User: What chemical problem does a binder face at this site on malonate decarboxylase holo-[acyl-carrier-protein] synthase?

Reply: The surface mixes arginines and lysines with nonpolar side chains and exposed backbone, spread over strands and loops. A binder has to cover the greasy parts without leaving charges or hydrogen-bonding groups buried and unpaired. Every structure and binding outcome here is computed, not measured.

User: The target sequence is: MVMKLKLEAHDLLWGMTVDCLADDAPHWVKEVLQRGDPVVVRRAITPVDQVAVGIRGQFRHQRYAAQMPRSAISRQLKPEALTRIDTQQFEHLAERLKSISSIMKNFSGCWGYTGSFGFELATGIKTVTEQSDIDLLIRTEQPFPKKQAVELLEYFQQAGLNVDVQLQLSQGGLALKEWVRNSGKVLLKRPEGAVLVENPWN

The starting design, a 73-residue minibinder, is: MTEEKKKEIFEEFEKKIKELFWEEIDDDEFEKKYSKLIKEYSKKLAPYIKQGKLSVDEFVENLAEIYVKYYDI

Modelled complex:
């Protein structure tokens, strides 16, 4: 039985070490890896034995694109697994987690936490502030109904939550807000780059 | 208006966006500067769009490429 799924954008990966970095990598990147923090799978073209990852520091400008060997992965965690963990240790997130769970309860599809919420839920490291956006992903291989998208965004707004939702599909990702507001084409983020398409599911 | 001039405008745009991504500023100031920069270069490239030498889709895709490559990490 395969215990891990394929690597997908927004998955958290452990196992990357300073040895995986270019010699000129900033010191803060080395510190992140030395702490044992996970890295985030990103969309990029890589050799088959590598995976493209992103590393974030404490500040907005601390964003670093890298690659790690697939053989170095010691642990993988998908965003959707974070909706099923015991959240009682996350008291300062409780109201927002409860609100999101309540809204998403009527959604039958696959969804999960990404961004700072996902990171804190996965690691226990306090990362989320009151100003933090809530980042979610929804996996869908079928066209996402625009009426459902509008309703979902309205529920988040009515709850007073700043929620960024990415639709994740086999071809790439697109923002839910873009899907709702487009004038005919939407921006699809793929490993080979960003492209405007009329139907992201074709 | 020439292909050389259009290329120079895009190169200048990419350079300024990259510099902005590395600035040590908060999210609010970043969003203000980012929006202003996009507006500035939209105006510079508008004549090329009107002449059919640049499509709106091509402009949006180029901007998205820069954003995804350097910031959406």
């Amino acid at each position: 039985m395969v215990m891990k799924l394929k690597l997908e954008a927004h998955d958290l990966l452990w196992g990357m070490t300073v040895d995986c970095l270019a010699d000129d990598a900033p010191h803060w990147v080395k510190e992140v890896l030395q702490r044992g923090d996970p890295v985030v799978v990103r969309r990029a073209i890589t050799p088959v034995d590598q995976v493209a990852v992103g590393i974030r520091g404490q500040f907005r400008h601390q964003r670093y694109a890298a690659q790690m060997p697939r053989s170095a992965i010691s642990r993988q965690l998908k965003p959707e697994a974070l909706t099923r963990i015991d959240t009682q240790q996350f008291e300062h997130l409780a109201e927002r987690l409860k609100s999101i769970s309540s809204i998403m309860k009527n959604f039958s599809g696959c969804w999960g936490y990404t961004g700072s919420f996902g990171f804190e839920l996965a690691t226990g490291i306090k990362t989320v502030t009151e100003q933090s956006d809530i980042d979610l992903l929804i996996r869908t291989e079928q066209p996402f109904p625009k009426k459902q998208a509008v309703e979902l965004l309205e529920y988040f707004q009515q709850a007073g939550l700043n929620v960024d939702v990415q639709l994740q599909l086999s071809q790439g990702g697109l923002a839910l807000k873009e899907w709702v507001r487009n004038s005919g084409k939407v921006l699809l983020k793929r490993p080979e780059g960003a492209v405007l398409v009329e139907n992201p599911w074709n | 208006m020439t292909e050389e001039k259009k290329k120079e405008i895009f190169e200048e745009f990419e350079k300024k966006i990259k510099e902005l991504f590395w600035e040590e500023i908060d999210d609010d100031e970043f969003e203000k500067k980012y929006s202003k920069l996009i507006k500035e270069y939209s105006k510079k490239l508008a004549p090329y769009i009107k002449q059919g030498k640049l499509s709106v889709d091509e402009f949006v895709e180029n901007l998205a490429e820069i954003y995804v490559k350097y910031y959406d990490i």

Taking that as the first baseline, is W22K an improvement or a regression?

Reply: Neither; it is predicted to perform on par. Trp22, in the binder's first helix, only grazes the target's His61, and lysine does the same. With so little contact, trading an aromatic ring for a charge appears to matter little. The baseline stays.

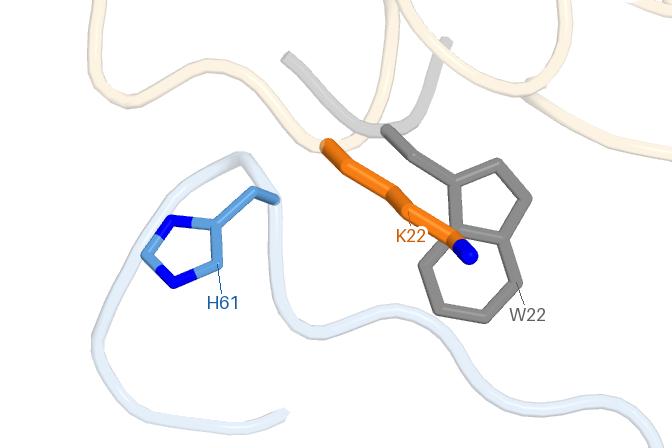
W22K beside the target's His61, with the old side chain gray, the new one orange and target residues blue. These views use one predicted model apiece and draw its polar contacts as dashes; the text counts only contacts that most of the models share.

User: Does E61R make the binder stick better?

Reply: No, predicted binding is far worse. Glu61, in the binder's third helix, rests against the target's Val195 and Leu196 and hydrogen-bonds to the Leu196 backbone. The arginine variant has no reliable pose, so its contacts cannot be read. Plausibly, a long cation cannot replace a carboxylate that accepts a backbone hydrogen bond. Glu61 stays.

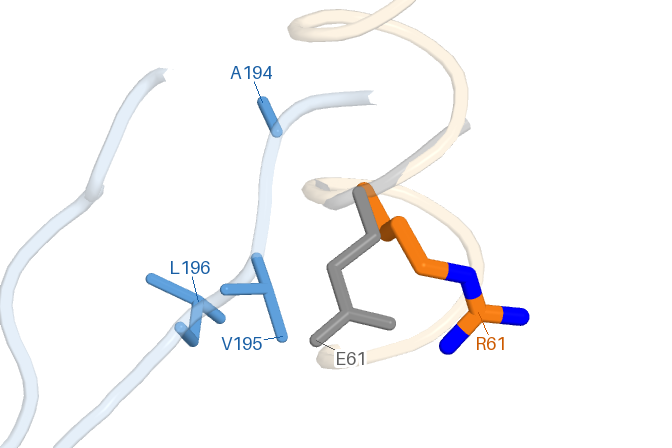
E61R with the target's Ala194, Val195 and Leu196.

User: Could D26E weaken the interaction?

Reply: Unlikely; predicted binding stays similar. The binder's loop residue Asp26 just brushes the target's Arg60, and the longer glutamate finds no lasting partner. The binder's Glu65 also loses its hydrogen bond to the target's Ala194 backbone, at no evident cost. The edit is not kept.

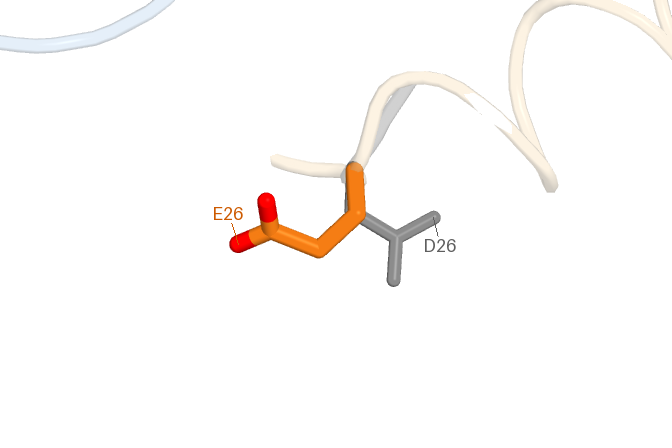
D26E, with no target residue near enough to be drawn.

User: I only want variants that improve binding. Does I73F qualify?

Reply: It qualifies; predicted binding rises sharply. Ile73, the binder's C-terminal residue, lies against the target's Gly54, Arg63, Tyr64 and Ala65, with a backbone hydrogen bond to Arg56. Phenylalanine gives up Ala65 but reaches Val40 and Arg42, and its backbone now bonds to Arg63 as well. A broad, flat ring probably fills this arginine-lined patch better.

Elsewhere, the binder's Trp22 gains a hydrogen bond to the target's Arg63 backbone, Glu61 meets Ala194 and Val68 meets Arg43. The binder's Glu65 loses its bond to Ala194, and Tyr71 loses one to Arg63. I73F becomes the baseline.

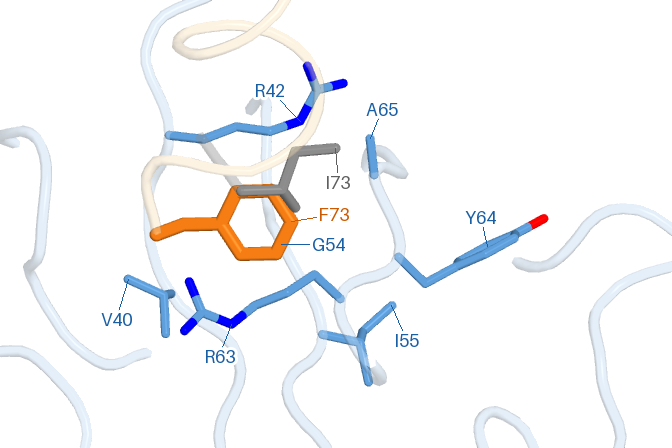
I73F among the target's Val40, Arg42, Gly54, Ile55, Arg63, Tyr64 and Ala65.

User: Is V60I a step forward or back?

Reply: Neither; the prediction is level with the baseline. Valine and isoleucine at this third-helix position both lean on the target's Leu196. The extra carbon seems to fit but finds no new partner, so Val60 remains.

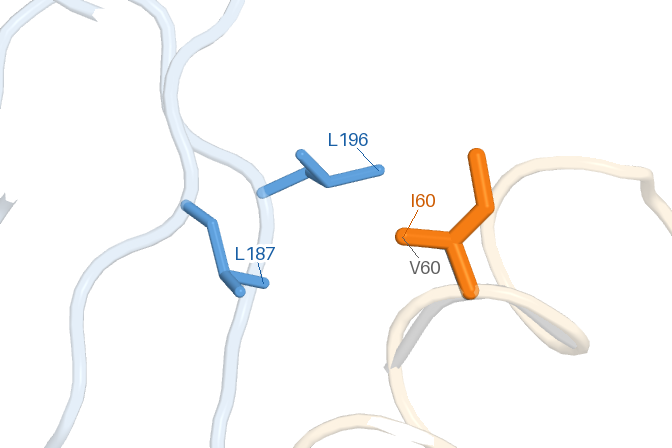
V60I near the target's Leu187 and Leu196.

User: Would V68F give a tighter hold?

Reply: No, it makes predicted binding much worse. Val68, on the binder's third helix, nestles against the target's Arg43 and Lys189. Phenylalanine keeps Lys189 but trades Arg43 for Leu187. Although the binder's Phe73 picks up the target's Ala65, hydrogen bonds vanish between the binder's Trp22, Lys69 and Tyr71 and the target's Arg63, Arg42 and Arg60, respectively. The ring probably displaces the helix, and it is not kept.

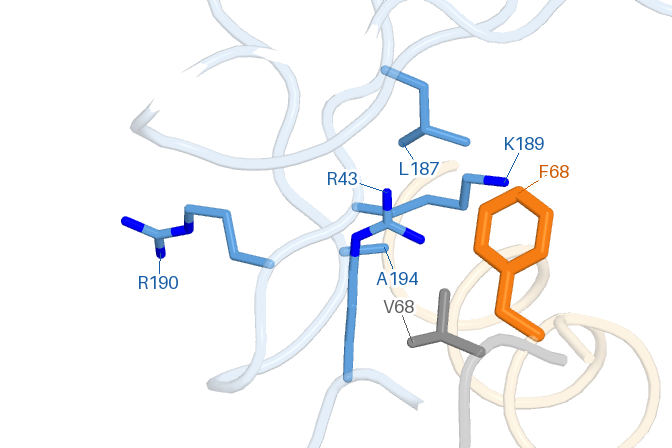
V68F with the target's Arg43, Leu187, Lys189, Arg190 and Ala194.

User: Might D57P loosen the complex?

Reply: Yes, the prediction is weaker. Asp57, early in the binder's third helix, forms a salt bridge with the target's Lys185 and touches Leu196. Proline keeps only the Leu196 contact, and the binder's Tyr71 loses its bond to the target's Arg60 backbone. The missing charge pair is a likely cause, so Asp57 stays.

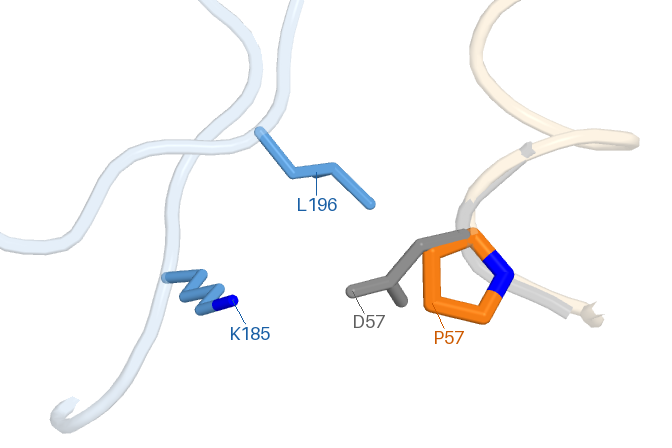
D57P beside the target's Lys185 and Leu196.

User: Does W22T count as a gain?

Reply: It doesn't; predicted binding is flat. In this baseline, the binder's Trp22 hydrogen-bonds to the target's Arg63 backbone, whereas threonine merely skims His61. The binder's Phe21 and Tyr71 lose hydrogen bonds to the target's Arg60, and Tyr71 comes off Arg63. In exchange, the binder's Asp27 forms a salt bridge with Arg60, and Phe73 adds packing against the target's Ile55 and Arg56. These shifts may cancel out. Trp22 is retained.

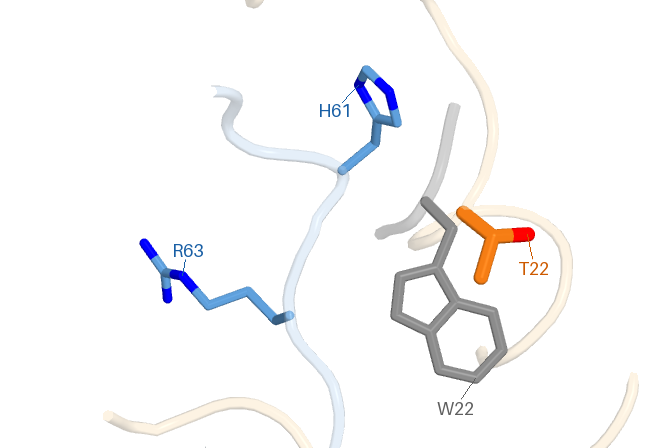
W22T near the target's His61 and Arg63.

User: Is A64Y an improvement or a regression?

Reply: A predicted regression. Ala64, midway along the binder's third helix, sits against the target's Leu187. Tyrosine does too, and the binder's Phe73 even gains packing on the target's Arg56, so the contacts do not explain the drop. Crowding is possible where a methyl group already reaches the target. Ala64 stays.

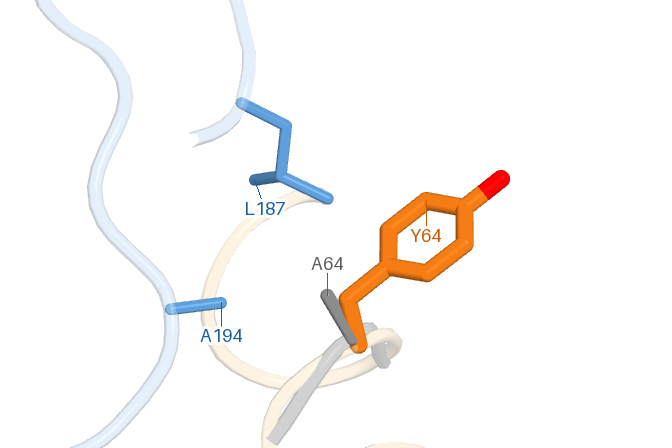
A64Y with the target's Leu187 and Ala194.

User: Does V68L help the binder stick?

Reply: No, computed binding falls a long way. Leucine keeps valine's contacts with the target's Arg43 and Lys189 and adds Gly193, while the binder's Phe73 gains the target's Ala65. But as with V68F, the binder's Lys69 and Tyr71 lose their hydrogen bonds to the target's Arg42 and Arg60. Even one extra carbon seems to disturb the neighbours, so valine remains.

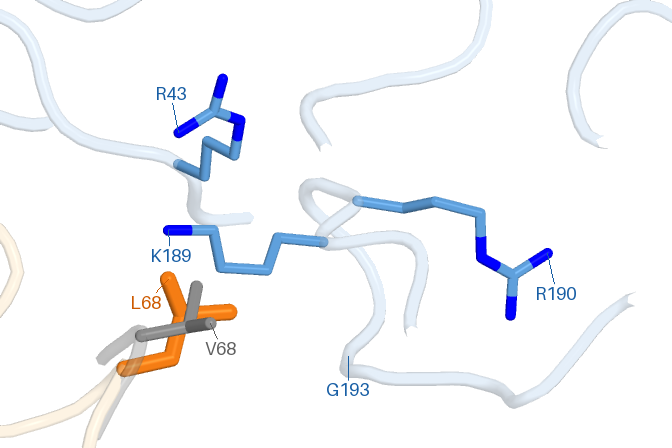
V68L with the target's Arg43, Lys189, Arg190 and Gly193.

User: Could D57M weaken binding?

Reply: Yes, it is predicted to. Methionine lies against the target's Lys185 and Leu196 but cannot form aspartate's salt bridge. A new bridge between the binder's Asp27 and the target's Arg60 does not make up the difference. Touching the lysine appears to be worth less than pairing with its charge, and the baseline holds.

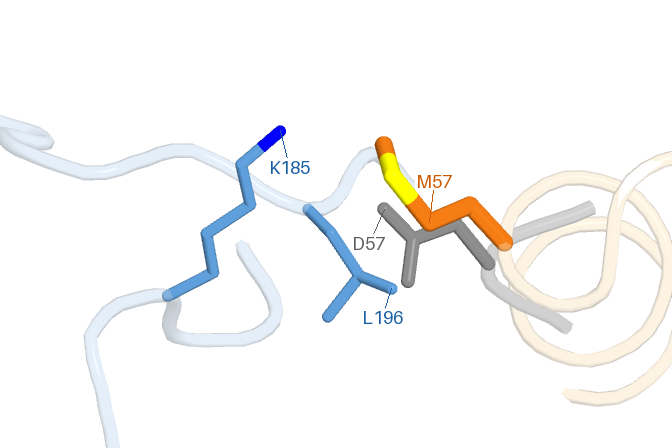
D57M beside the target's Lys185 and Leu196.

User: Does E61R qualify as an improvement now that the baseline has Phe73?

Reply: It doesn't; predicted binding goes down. The binder's Glu61 covers the target's Ala194, Val195 and Leu196, while arginine keeps only Ala194 and loses the hydrogen bond to the Leu196 backbone. The binder's Glu65 gains contact with Ala194, but Val60 leaves the target's Leu196, Val68 leaves Arg43, and Tyr71 loses its bond to Arg60. This suggests that the glutamate helps seat the whole helix, and it stays.

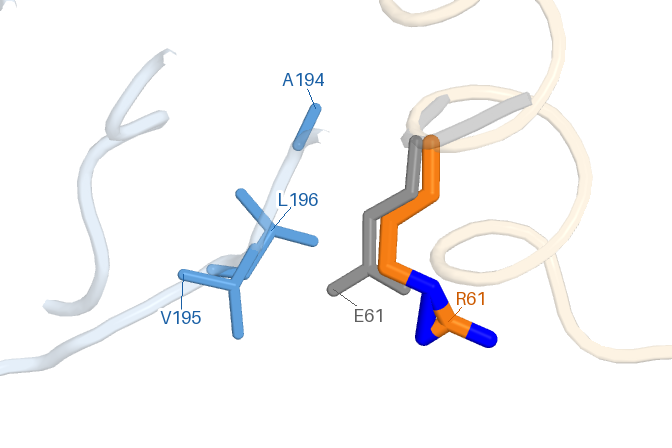
E61R in the Phe73 design, with the target's Ala194, Val195 and Leu196.

User: Is D57L better or worse than the baseline?

Reply: Worse, by prediction. Leucine preserves the contact with the target's Leu196 and forfeits the Lys185 salt bridge, with no other contact changing. Proline, methionine and leucine differ in shape but all lack the charge, which points to that bridge as the reason to keep Asp57.

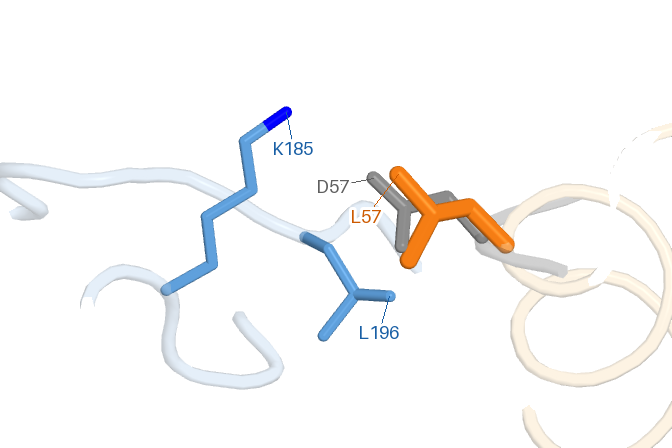
D57L beside the target's Lys185 and Leu196.

User: Does E65S make the binder hold on better?

Reply: Yes, it improves predicted binding. In the baseline, Glu65 on the binder's third helix only rests against the target's Gly193. Serine instead hydrogen-bonds to the Ala194 backbone, a link missing since I73F. A short hydroxyl probably suits this close approach better than a long, flexible acid that is costly to strip of water. The baseline is now I73F/E65S.

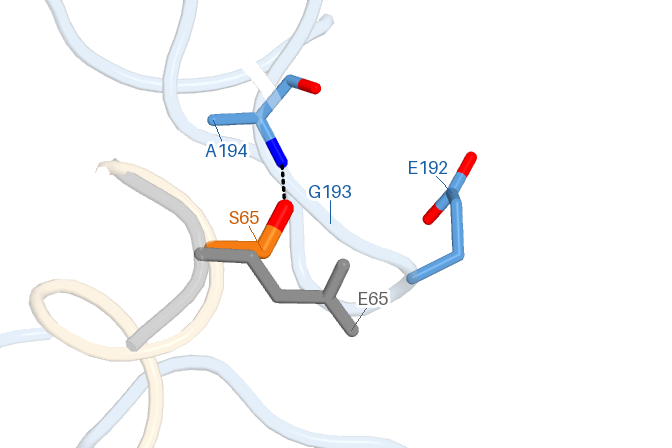
E65S with the target's Glu192, Gly193 and Ala194.

User: Could Y70M weaken the interaction?

Reply: Yes, it likely does in the prediction. Tyr70, near the end of the binder's third helix, packs against the target's Ala65. Methionine loses that contact and only brushes Arg63. A flexible chain may cover this spot less well than a rigid ring, so Tyr70 stays.

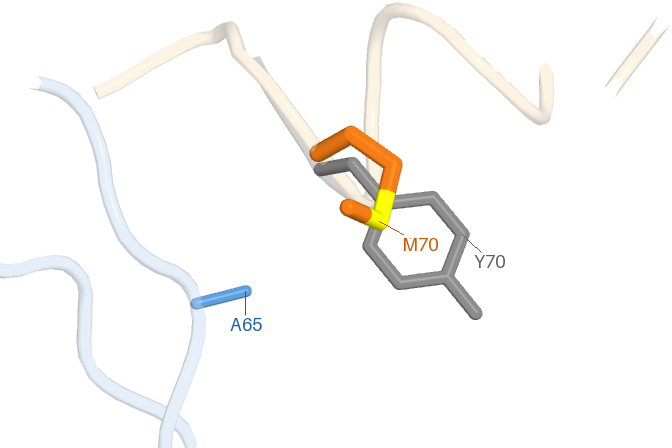
Y70M near the target's Ala65.

User: Does Y70D make the cut?

Reply: It doesn't; computed binding drops. Aspartate hardly reaches the target's Ala65, and although the binder's Phe73 picks up that contact, it does not compensate. Both replacements give up tyrosine's packing, suggesting that the ring matters more than the polarity. The baseline is unchanged.

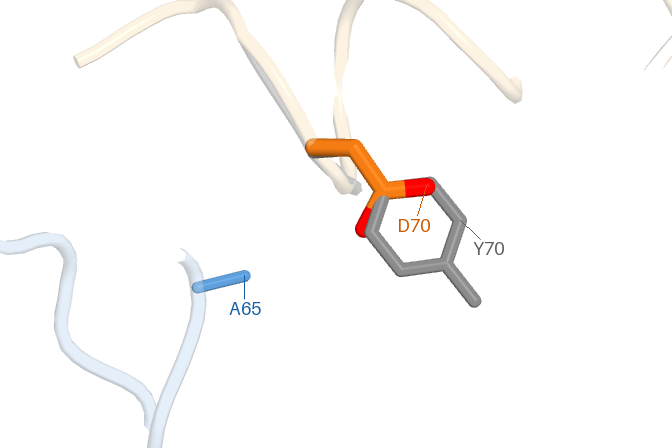
Y70D near the target's Ala65.

User: Is V68T an improvement or a regression?

Reply: A regression is predicted. Threonine has nearly valine's shape and touches the same target residues, Arg43 and Lys189, so the contacts offer no explanation. Its hydroxyl may be poorly satisfied against the hydrocarbon stretches of those side chains. Together with the larger losses for phenylalanine and leucine, this suggests a position that needs to be both compact and nonpolar. Val68 stays.

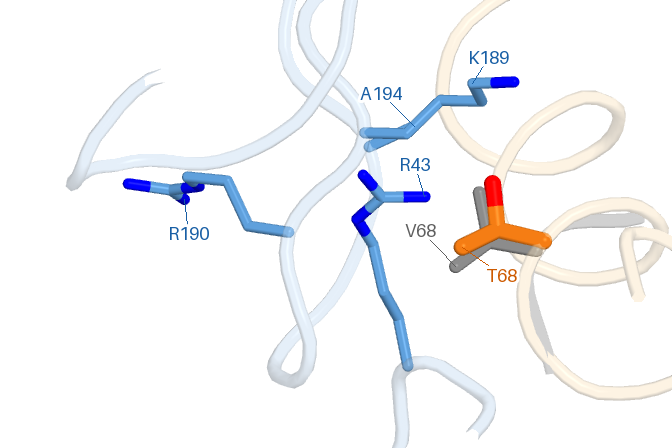
V68T with the target's Arg43, Lys189, Arg190 and Ala194.

User: Does F73I make the binder stick better?

Reply: No, predicted binding is worse. Restoring isoleucine regains the target's Ala65 but gives up Val40, Arg42, Gly54, Ile55 and the backbone hydrogen bond to Arg63. The binder's Val68 also leaves the target's Arg43, and Tyr71 stops packing on Arg63. The ring thus appears to matter with Ser65 present too, and Phe73 is kept.

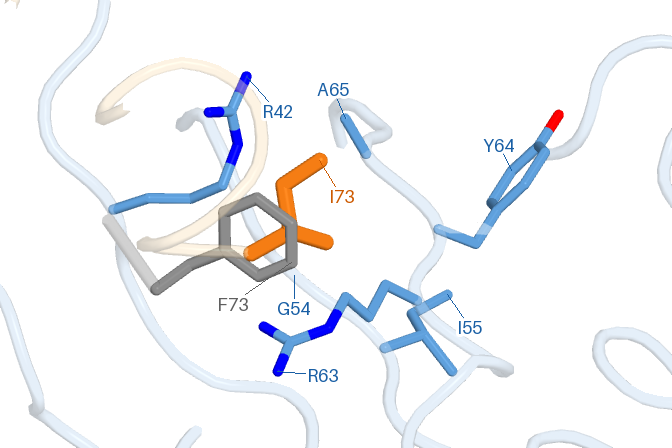
F73I, with the old binder laid onto the new pose, near the target's Arg42, Gly54, Ile55, Arg63, Tyr64 and Ala65.

User: Which design comes out best, and what does this target want?

Reply: I73F/E65S, which has a confidently modelled interface and is predicted to bind far better than the start. Its sequence is: MTEEKKKEIFEEFEKKIKELFWEEIDDDEFEKKYSKLIKEYSKKLAPYIKQGKLSVDEFVENLASIYVKYYDF

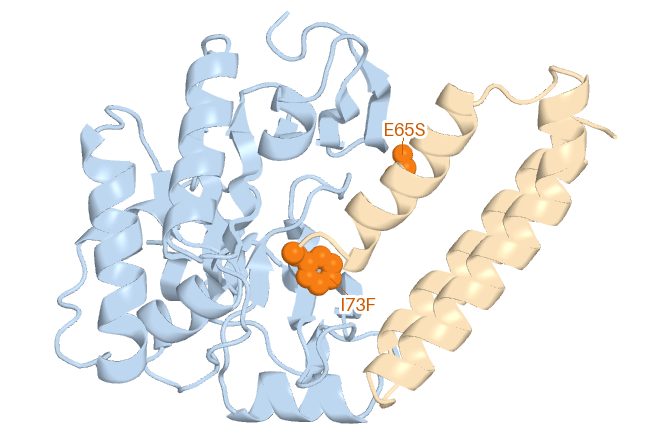
The final complex, with the target pale blue, the binder pale orange and the side chains that differ from the start as orange spheres.

The predictions favor an interface carried by the binder's third helix and C-terminus. Position 73 does best with an aromatic ring spread over the target's Val40, Arg42, Gly54, Ile55, Arg63 and Tyr64, and position 70 with tyrosine against the target's Ala65. The favored polar groups have definite partners: the binder's Asp57 pairs with the target's Lys185, while Glu61 and Ser65 bond to the backbone of Leu196 and Ala194. Between these, the binder's Ala64 and Val68 are best left small and nonpolar.

Binder positions 22, 26 and 60 tolerate the substitutions tried, with no predicted gain. The predictions argue against removing the charge at 57, reversing it at 61, adding bulk at 64 or 68, putting a hydroxyl at 68, or giving up the rings at 70 and 73.